User: How can a binder cover an exposed tryptophan and nearby hydrophobic side chains while also satisfying a strand's backbone and a rim of polar and charged groups? That is the problem at this site on coenzyme PQQ synthesis protein D (PqqD).

The target is: MTVKLRKGIAVTTTEYGGVLLDEKDGSYWQLNDTSIIVVETLAAGQTPEAAVERIVAEFDVERAEAEADVAQLTQQLVEAKILRP

The starting nanobody is: EVQLVESGGGLVQPGGSLRLSCAASGRTFSISAMAWYRQAPGKGRELVAGIIINIGTAYADSVKGRFTISRDNAKNTLYLQMNSLRPEDTAVYYCAAIDLSSDSLDPINEDNYAYWGQGTLVTVSS

This is the structural model for those sequences.
Amino acid sequence: MTVKLRKGIAVTTTEYGGVLLDEKDGSYWQLNDTSIIVVETLAAGQTPEAAVERIVAEFDVERAEAEADVAQLTQQLVEAKILRP
Amino acid sequence: EVQLVESGGGLVQPGGSLRLSCAASGRTFSISAMAWYRQAPGKGRELVAGIIINIGTAYADSVKGRFTISRDNAKNTLYLQMNSLRPEDTAVYYCAAIDLSSDSLDPINEDNYAYWGQGTLVTVSS
Repeated sequence: MTVKLRKGIAVTTTEYGGVLLDEKDGSYWQLNDTSIIVVETLAAGQTPEAAVERIVAEFDVERAEAEADVAQLTQQLVEAKILRP
Repeated sequence: EVQLVESGGGLVQPGGSLRLSCAASGRTFSISAMAWYRQAPGKGRELVAGIIINIGTAYADSVKGRFTISRDNAKNTLYLQMNSLRPEDTAVYYCAAIDLSSDSLDPINEDNYAYWGQGTLVTVSS
């Protein structure tokens, strides 16, 4: 099942890293390297599996570990209502 | 409800280090973000550092490079590692959390934080 960023939240990538912006108040959070990949991938309407493939391709990590991490992060983002169906 | 209890405060000399802990209990699944705020005598509360889930952080400019926020999801515990402490870091430090129902995730807006701890005093000798 695909998800979207909740209304009023944006993600962007800069030369210096990814940020999660709350457009309502104009504040932001600095994202870590793997989290930006997951958030960008899911926000584009792609699947958690697509995020796993990007992570495995870019980092020296076992696929099973990446699958577990992405699944956990996706669940947390949905529970925190940062991502919504 | 969520309950937050801070610990780890104390007296330390300039240049020293302390690690603060905040234990969360209750409906902890309803928390989207957590933060440390501080209030010096006679001043308003200000954001020190915030963490959203375990994916992103925000820091006050005055503490960047010296303080590190982290979270242990298994223990529902928030930490603040404070290094290179200065007299101006003297304050009561509060743990706070944003509820899932909040309209905003702005880390610097106190009104977003539905849950607050009682505070722990950090004194850095001048």

Model: The starting binder surrounds target W29 with nonpolar side chains, hydrogen-bonds its CDR2 loop to the backbone of target Q30 and N32, and reaches target R6, D22 and D25 with CDR3. Numbering is sequential along each chain, not by an antibody scheme. All structures and outcomes here are computed, not measured.

User: Does the A33->I variant, altered in CDR1, bind less well than the start?

Model: No, it is predicted to bind better and becomes the reference, the design that each new swap builds on and is compared with. Both side chains rest against target W29, but the larger isoleucine probably covers the ring more fully. Elsewhere, binder D103 gains a salt bridge to target K81, while binder S104 loses its hydrogen bond to target D22.

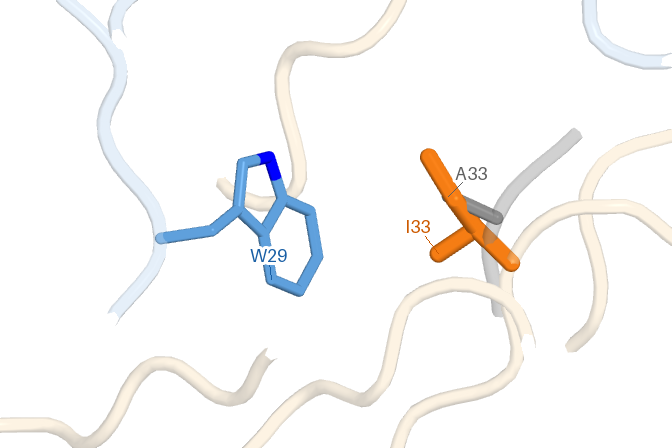
A33->I is shown beside target W29, with the old side chain gray, the new one orange and target residues blue. These views use one predicted model apiece and draw its polar contacts as dashes; the discussion ignores those that don't recur across predictions.

User: Characterise the effect of I55->N in CDR2.

Model: Strongly unfavourable: predicted binding suffers badly, so isoleucine stays. It nestles against target L31, S35 and L73, with a backbone hydrogen bond to target N32. The variant has no reliable modelled placement, but a polar amide plausibly suits this largely greasy patch poorly.

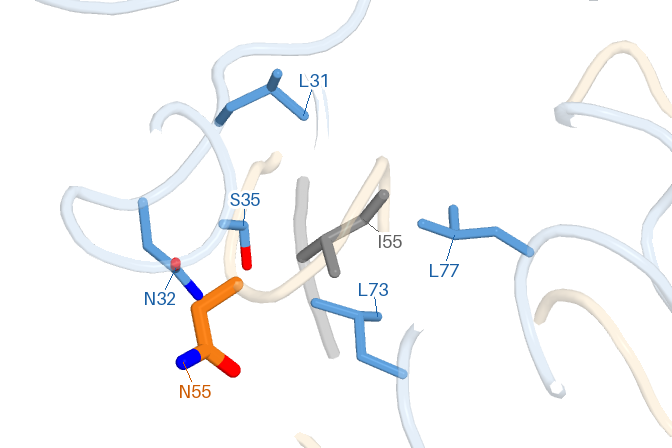
I55->N is overlaid on the reference pose near target L31, N32, S35 and L73.

User: Is L105->T in CDR3 tolerated without loss of affinity?

Model: No, predicted affinity falls, and the swap is dropped. In the reference, leucine touches target I9 and makes a backbone hydrogen bond with target W29. Threonine instead hydrogen-bonds to target D22, and binder D103 loses its links to target R6 and K81. The new bond apparently cannot repay those losses.

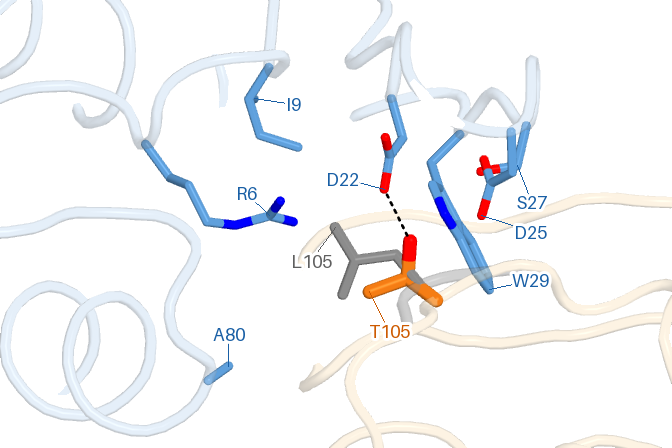
L105->T is shown with target R6, I9, D22 and W29.

User: Could I55->Y cost the binder some of its grip?

Model: Yes, the modelled grip loosens sharply, and the reference stands. Isoleucine's fit against target L31, S35 and L73 gives way to an uncertain binding arrangement. Taken with the asparagine trial, this suggests a need for a nonpolar side chain of moderate size.

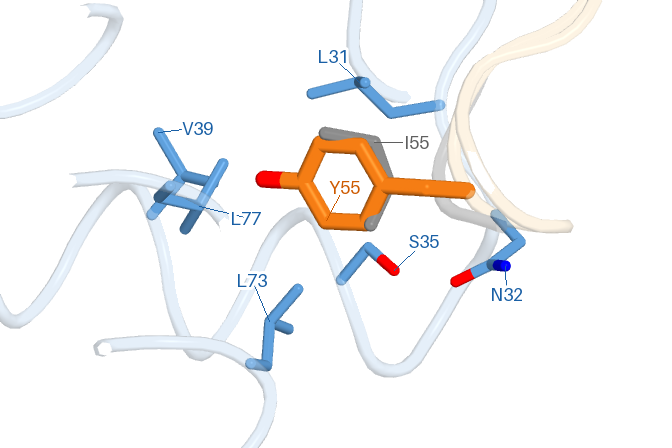
I55->Y is overlaid on the reference pose near target L31, S35, L73 and L77.

User: Is this binder improved by I51->T in CDR2?

Model: It appears not; predicted binding is about the same, and isoleucine is retained. Either residue only grazes target W29, which may be why the change in polarity matters so little.

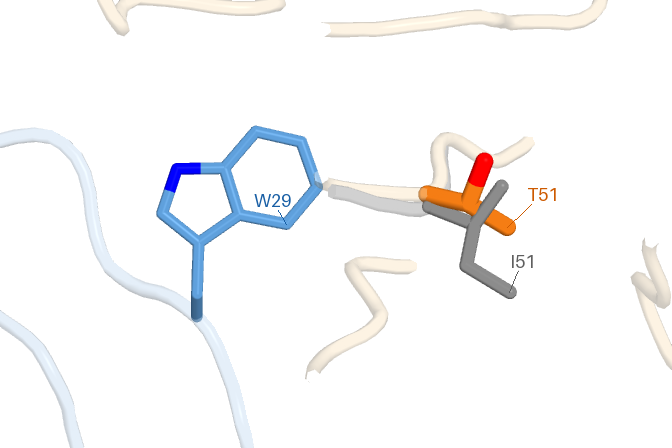
I51->T is shown with target W29.

User: Does the I53->R variant, also in CDR2, bind less well than the reference?

Model: No, it is predicted to bind better, and the swap is carried forward. Isoleucine lies against target Q76 and L77. Arginine keeps the Q76 contact and adds a salt bridge to target E79, so its long, positively charged side chain seems well matched to this helix.

Binder N54 also gains packing and hydrogen bonds at target Q72 and Q76, while binder I52 parts from target I82 and binder I55 from target L31 and S35. The benefit may therefore involve more than the charge pair.

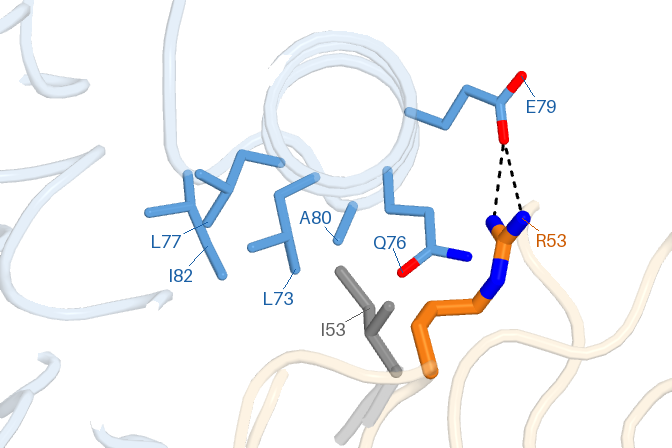
I53->R is shown with target Q76, L77 and E79.

User: What is the effect of P107->K in CDR3?

Model: Very unfavourable: computed binding is far worse, so proline stays. Both residues contact target W29, but the variant docks differently. Proline restricts the backbone and may hold the loop in a shape that flexible lysine cannot maintain.

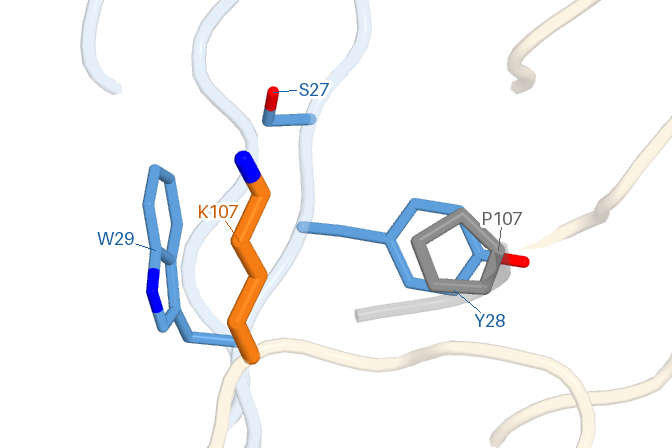
P107->K is shown near target S27, Y28 and W29, with the old binder overlaid on the new pose.

User: Is I52->L in CDR2 tolerated?

Model: Yes, with predicted affinity about unchanged, though it is not adopted. The two isomers both lean on target W29. Binder D103 picks up a salt bridge to target K81 in this comparison, without evident benefit.

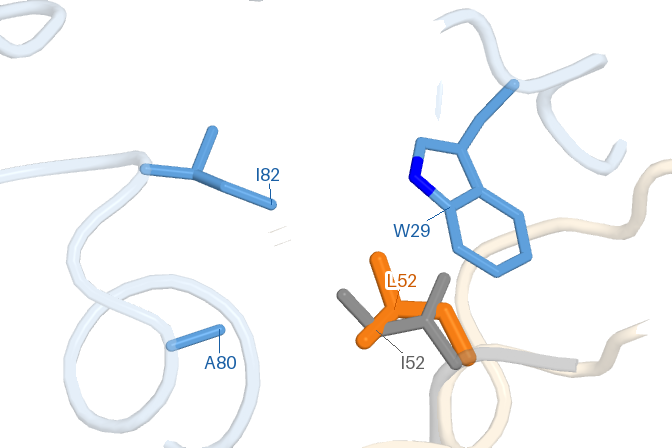
I52->L is shown with target W29, A80 and I82.

User: Could I52->W loosen the binder's hold?

Model: Yes, the predicted hold weakens greatly, and the swap is discarded. Tryptophan keeps the contact with target W29 and adds target L77 and I82, while binder I55 reaches target L73. However, binder N54 loses its interactions with target Q72 and Q76. The bulky ring may gain packing at the price of displacing the loop.

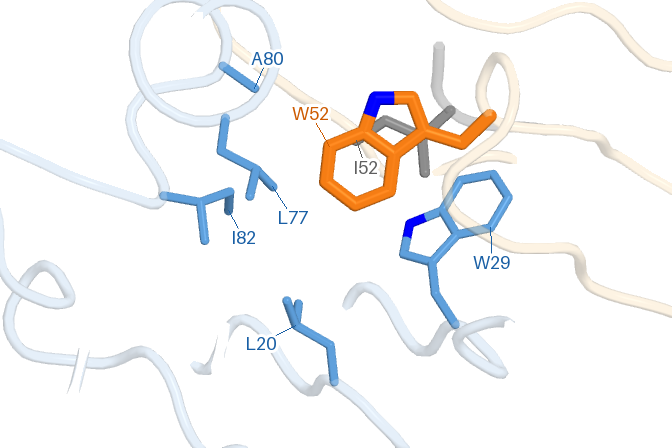
I52->W is shown with target W29, L77 and I82.

User: Does L105->F improve the binder?

Model: It appears not; modelled binding worsens greatly, and leucine remains. In the current reference it touches target I82 and has a backbone hydrogen bond with target W29. Phenylalanine lies against target A80 and K81 instead. Binder I52 gains target A80, but binder N54 loses contacts with target Q72 and Q76, and binder S104 its bond to target D25. Since threonine also does worse, leucine's shape and greasiness probably both matter.

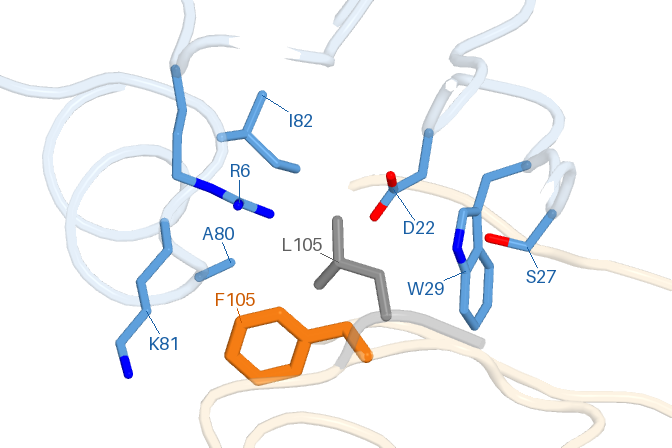
L105->F is shown with target W29, A80, K81 and I82.

User: Does the I52->R variant bind less well than the reference?

Model: Yes, it is predicted to bind far less well and is set aside. Isoleucine sits against target W29, whereas the arginine variant yields no dependable pose. Together, the leucine, tryptophan and arginine trials suggest that this position suits a medium-sized aliphatic residue.

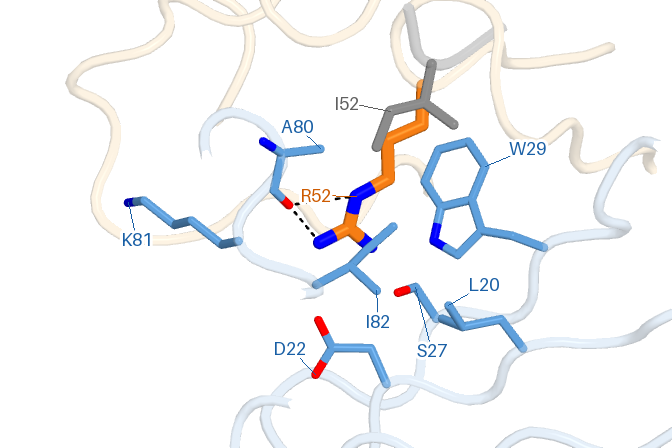
I52->R is shown with target D22, W29 and I82.

User: Characterise the effect of D106->E in CDR3.

Model: Strongly unfavourable: expected binding drops steeply, so aspartate stays. It fits against target D25 and S27 despite sharing D25's negative charge. Glutamate's extra length might aggravate that repulsion, but the variant cannot be placed with confidence, so the contacts leave the cause open.

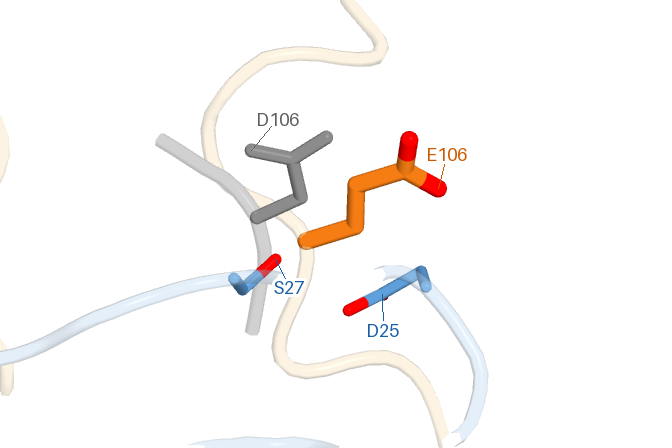
D106->E is shown with target D25 and S27.

User: Is G56->S in CDR2 tolerated without loss of affinity?

Model: No, much of the predicted affinity is lost, and glycine is kept. It skims the target strand from W29 to N32, while the serine variant finds no convincing placement. There may be little room for a side chain where the two backbones meet.

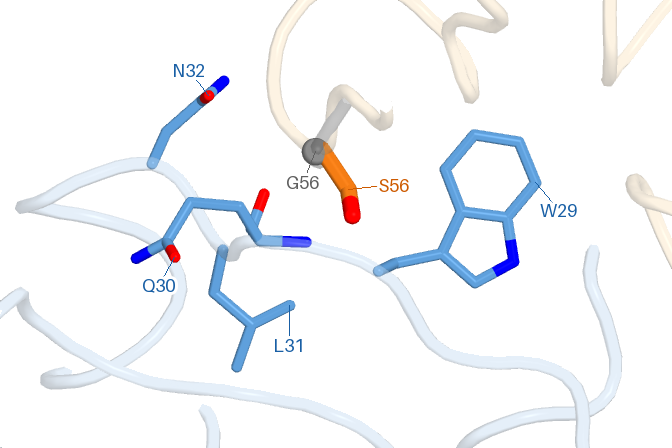
G56->S is overlaid on the reference pose beside target W29, Q30, L31 and N32.

User: Could G56->A cost the binder some grip?

Model: Yes, the computed grip loosens, though less than with serine, and glycine again stays. Alanine presses on target W29 and L31, and binder S102 and D103 gain backbone hydrogen bonds to target K81 and R6, respectively. Yet binder N54 lets go of target Q72 and Q76, suggesting that even a methyl group shifts the loop.

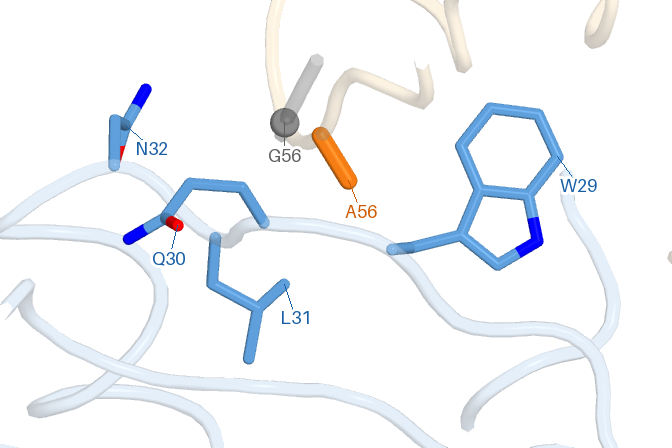
G56->A is shown with target W29, Q30, L31 and N32.

User: Is this binder improved by N54->L in CDR2?

Model: It appears not; predicted binding is much worse, and the reference holds. Asparagine hydrogen-bonds to target Q72, rests on target Q76, and has backbone hydrogen bonds with target N32 and Q76. The variant's pose is unresolved, but leucine's side chain cannot hydrogen-bond, which probably undermines this network.

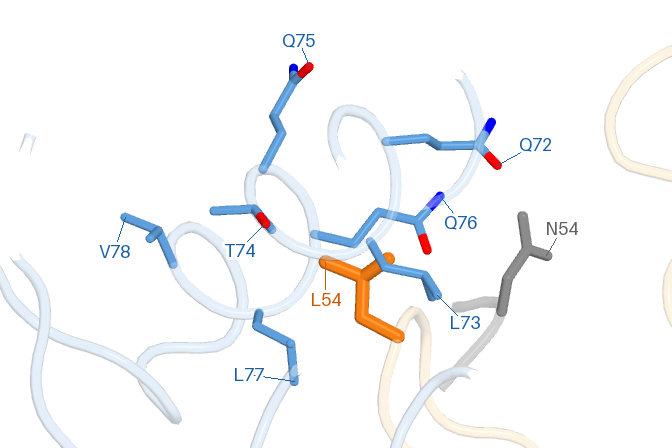
N54->L is overlaid on the reference pose near target Q72, L73 and Q76.

User: Does the S32->L variant, in CDR1, bind less well than the reference?

Model: No, it is predicted to bind better and becomes the reference. Serine makes no consistent contact, whereas leucine reaches target A80. It likely buries additional nonpolar surface at the edge of the interface.

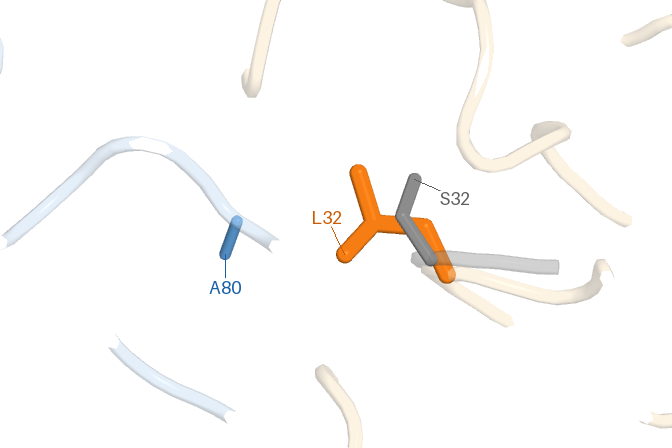
S32->L is shown with target A80.

User: What effect does I52->L have on this reference?

Model: Neutral: predicted binding is essentially unaltered, and isoleucine stays. Both residues again lie against target W29, so they seem interchangeable in this background too.

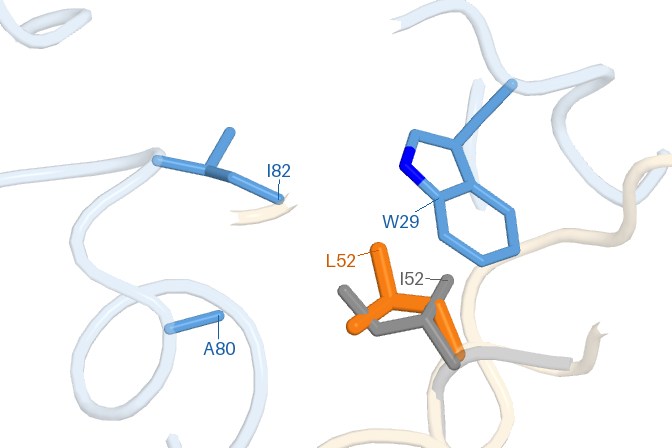
I52->L is shown beside target W29, A80 and I82.

User: Which design ranks best overall?

Model: The one combining A33->I, I53->R and S32->L, which is predicted to bind far better than the start and has a confidently modelled interface.

Its sequence is: EVQLVESGGGLVQPGGSLRLSCAASGRTFSILIMAWYRQAPGKGRELVAGIIRNIGTAYADSVKGRFTISRDNAKNTLYLQMNSLRPEDTAVYYCAAIDLSSDSLDPINEDNYAYWGQGTLVTVSS

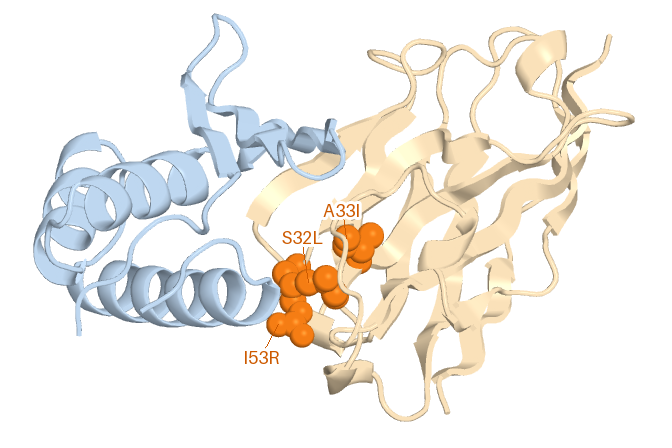
The final complex shows the target in pale blue and the binder in pale orange, with side chains that differ from the start as orange spheres.

User: What does this target want from a binder?

Model: The predictions favour a nonpolar collar around target W29, supplied by binder I33, I52, A58 and P107, with leucine serving equally at 52. Along the target helix, they favour binder L32 against target A80, binder R53 paired with target E79, and the polar binder N54 at target Q72 and Q76.

Binder I55 and T57 bond to the target strand's backbone, and the glycine between them is preferred to either replacement tried. In CDR3, the models favour leucine at 105, aspartate at 106 and proline at 107.

They argue against aromatic or polar replacements at binder 52, 55 and 105, a side chain at 56, a longer acid at 106 and lysine at 107. Added packing deserves caution when it disturbs the hydrogen bonds around binder N54, since each variant making that trade is predicted to bind worse.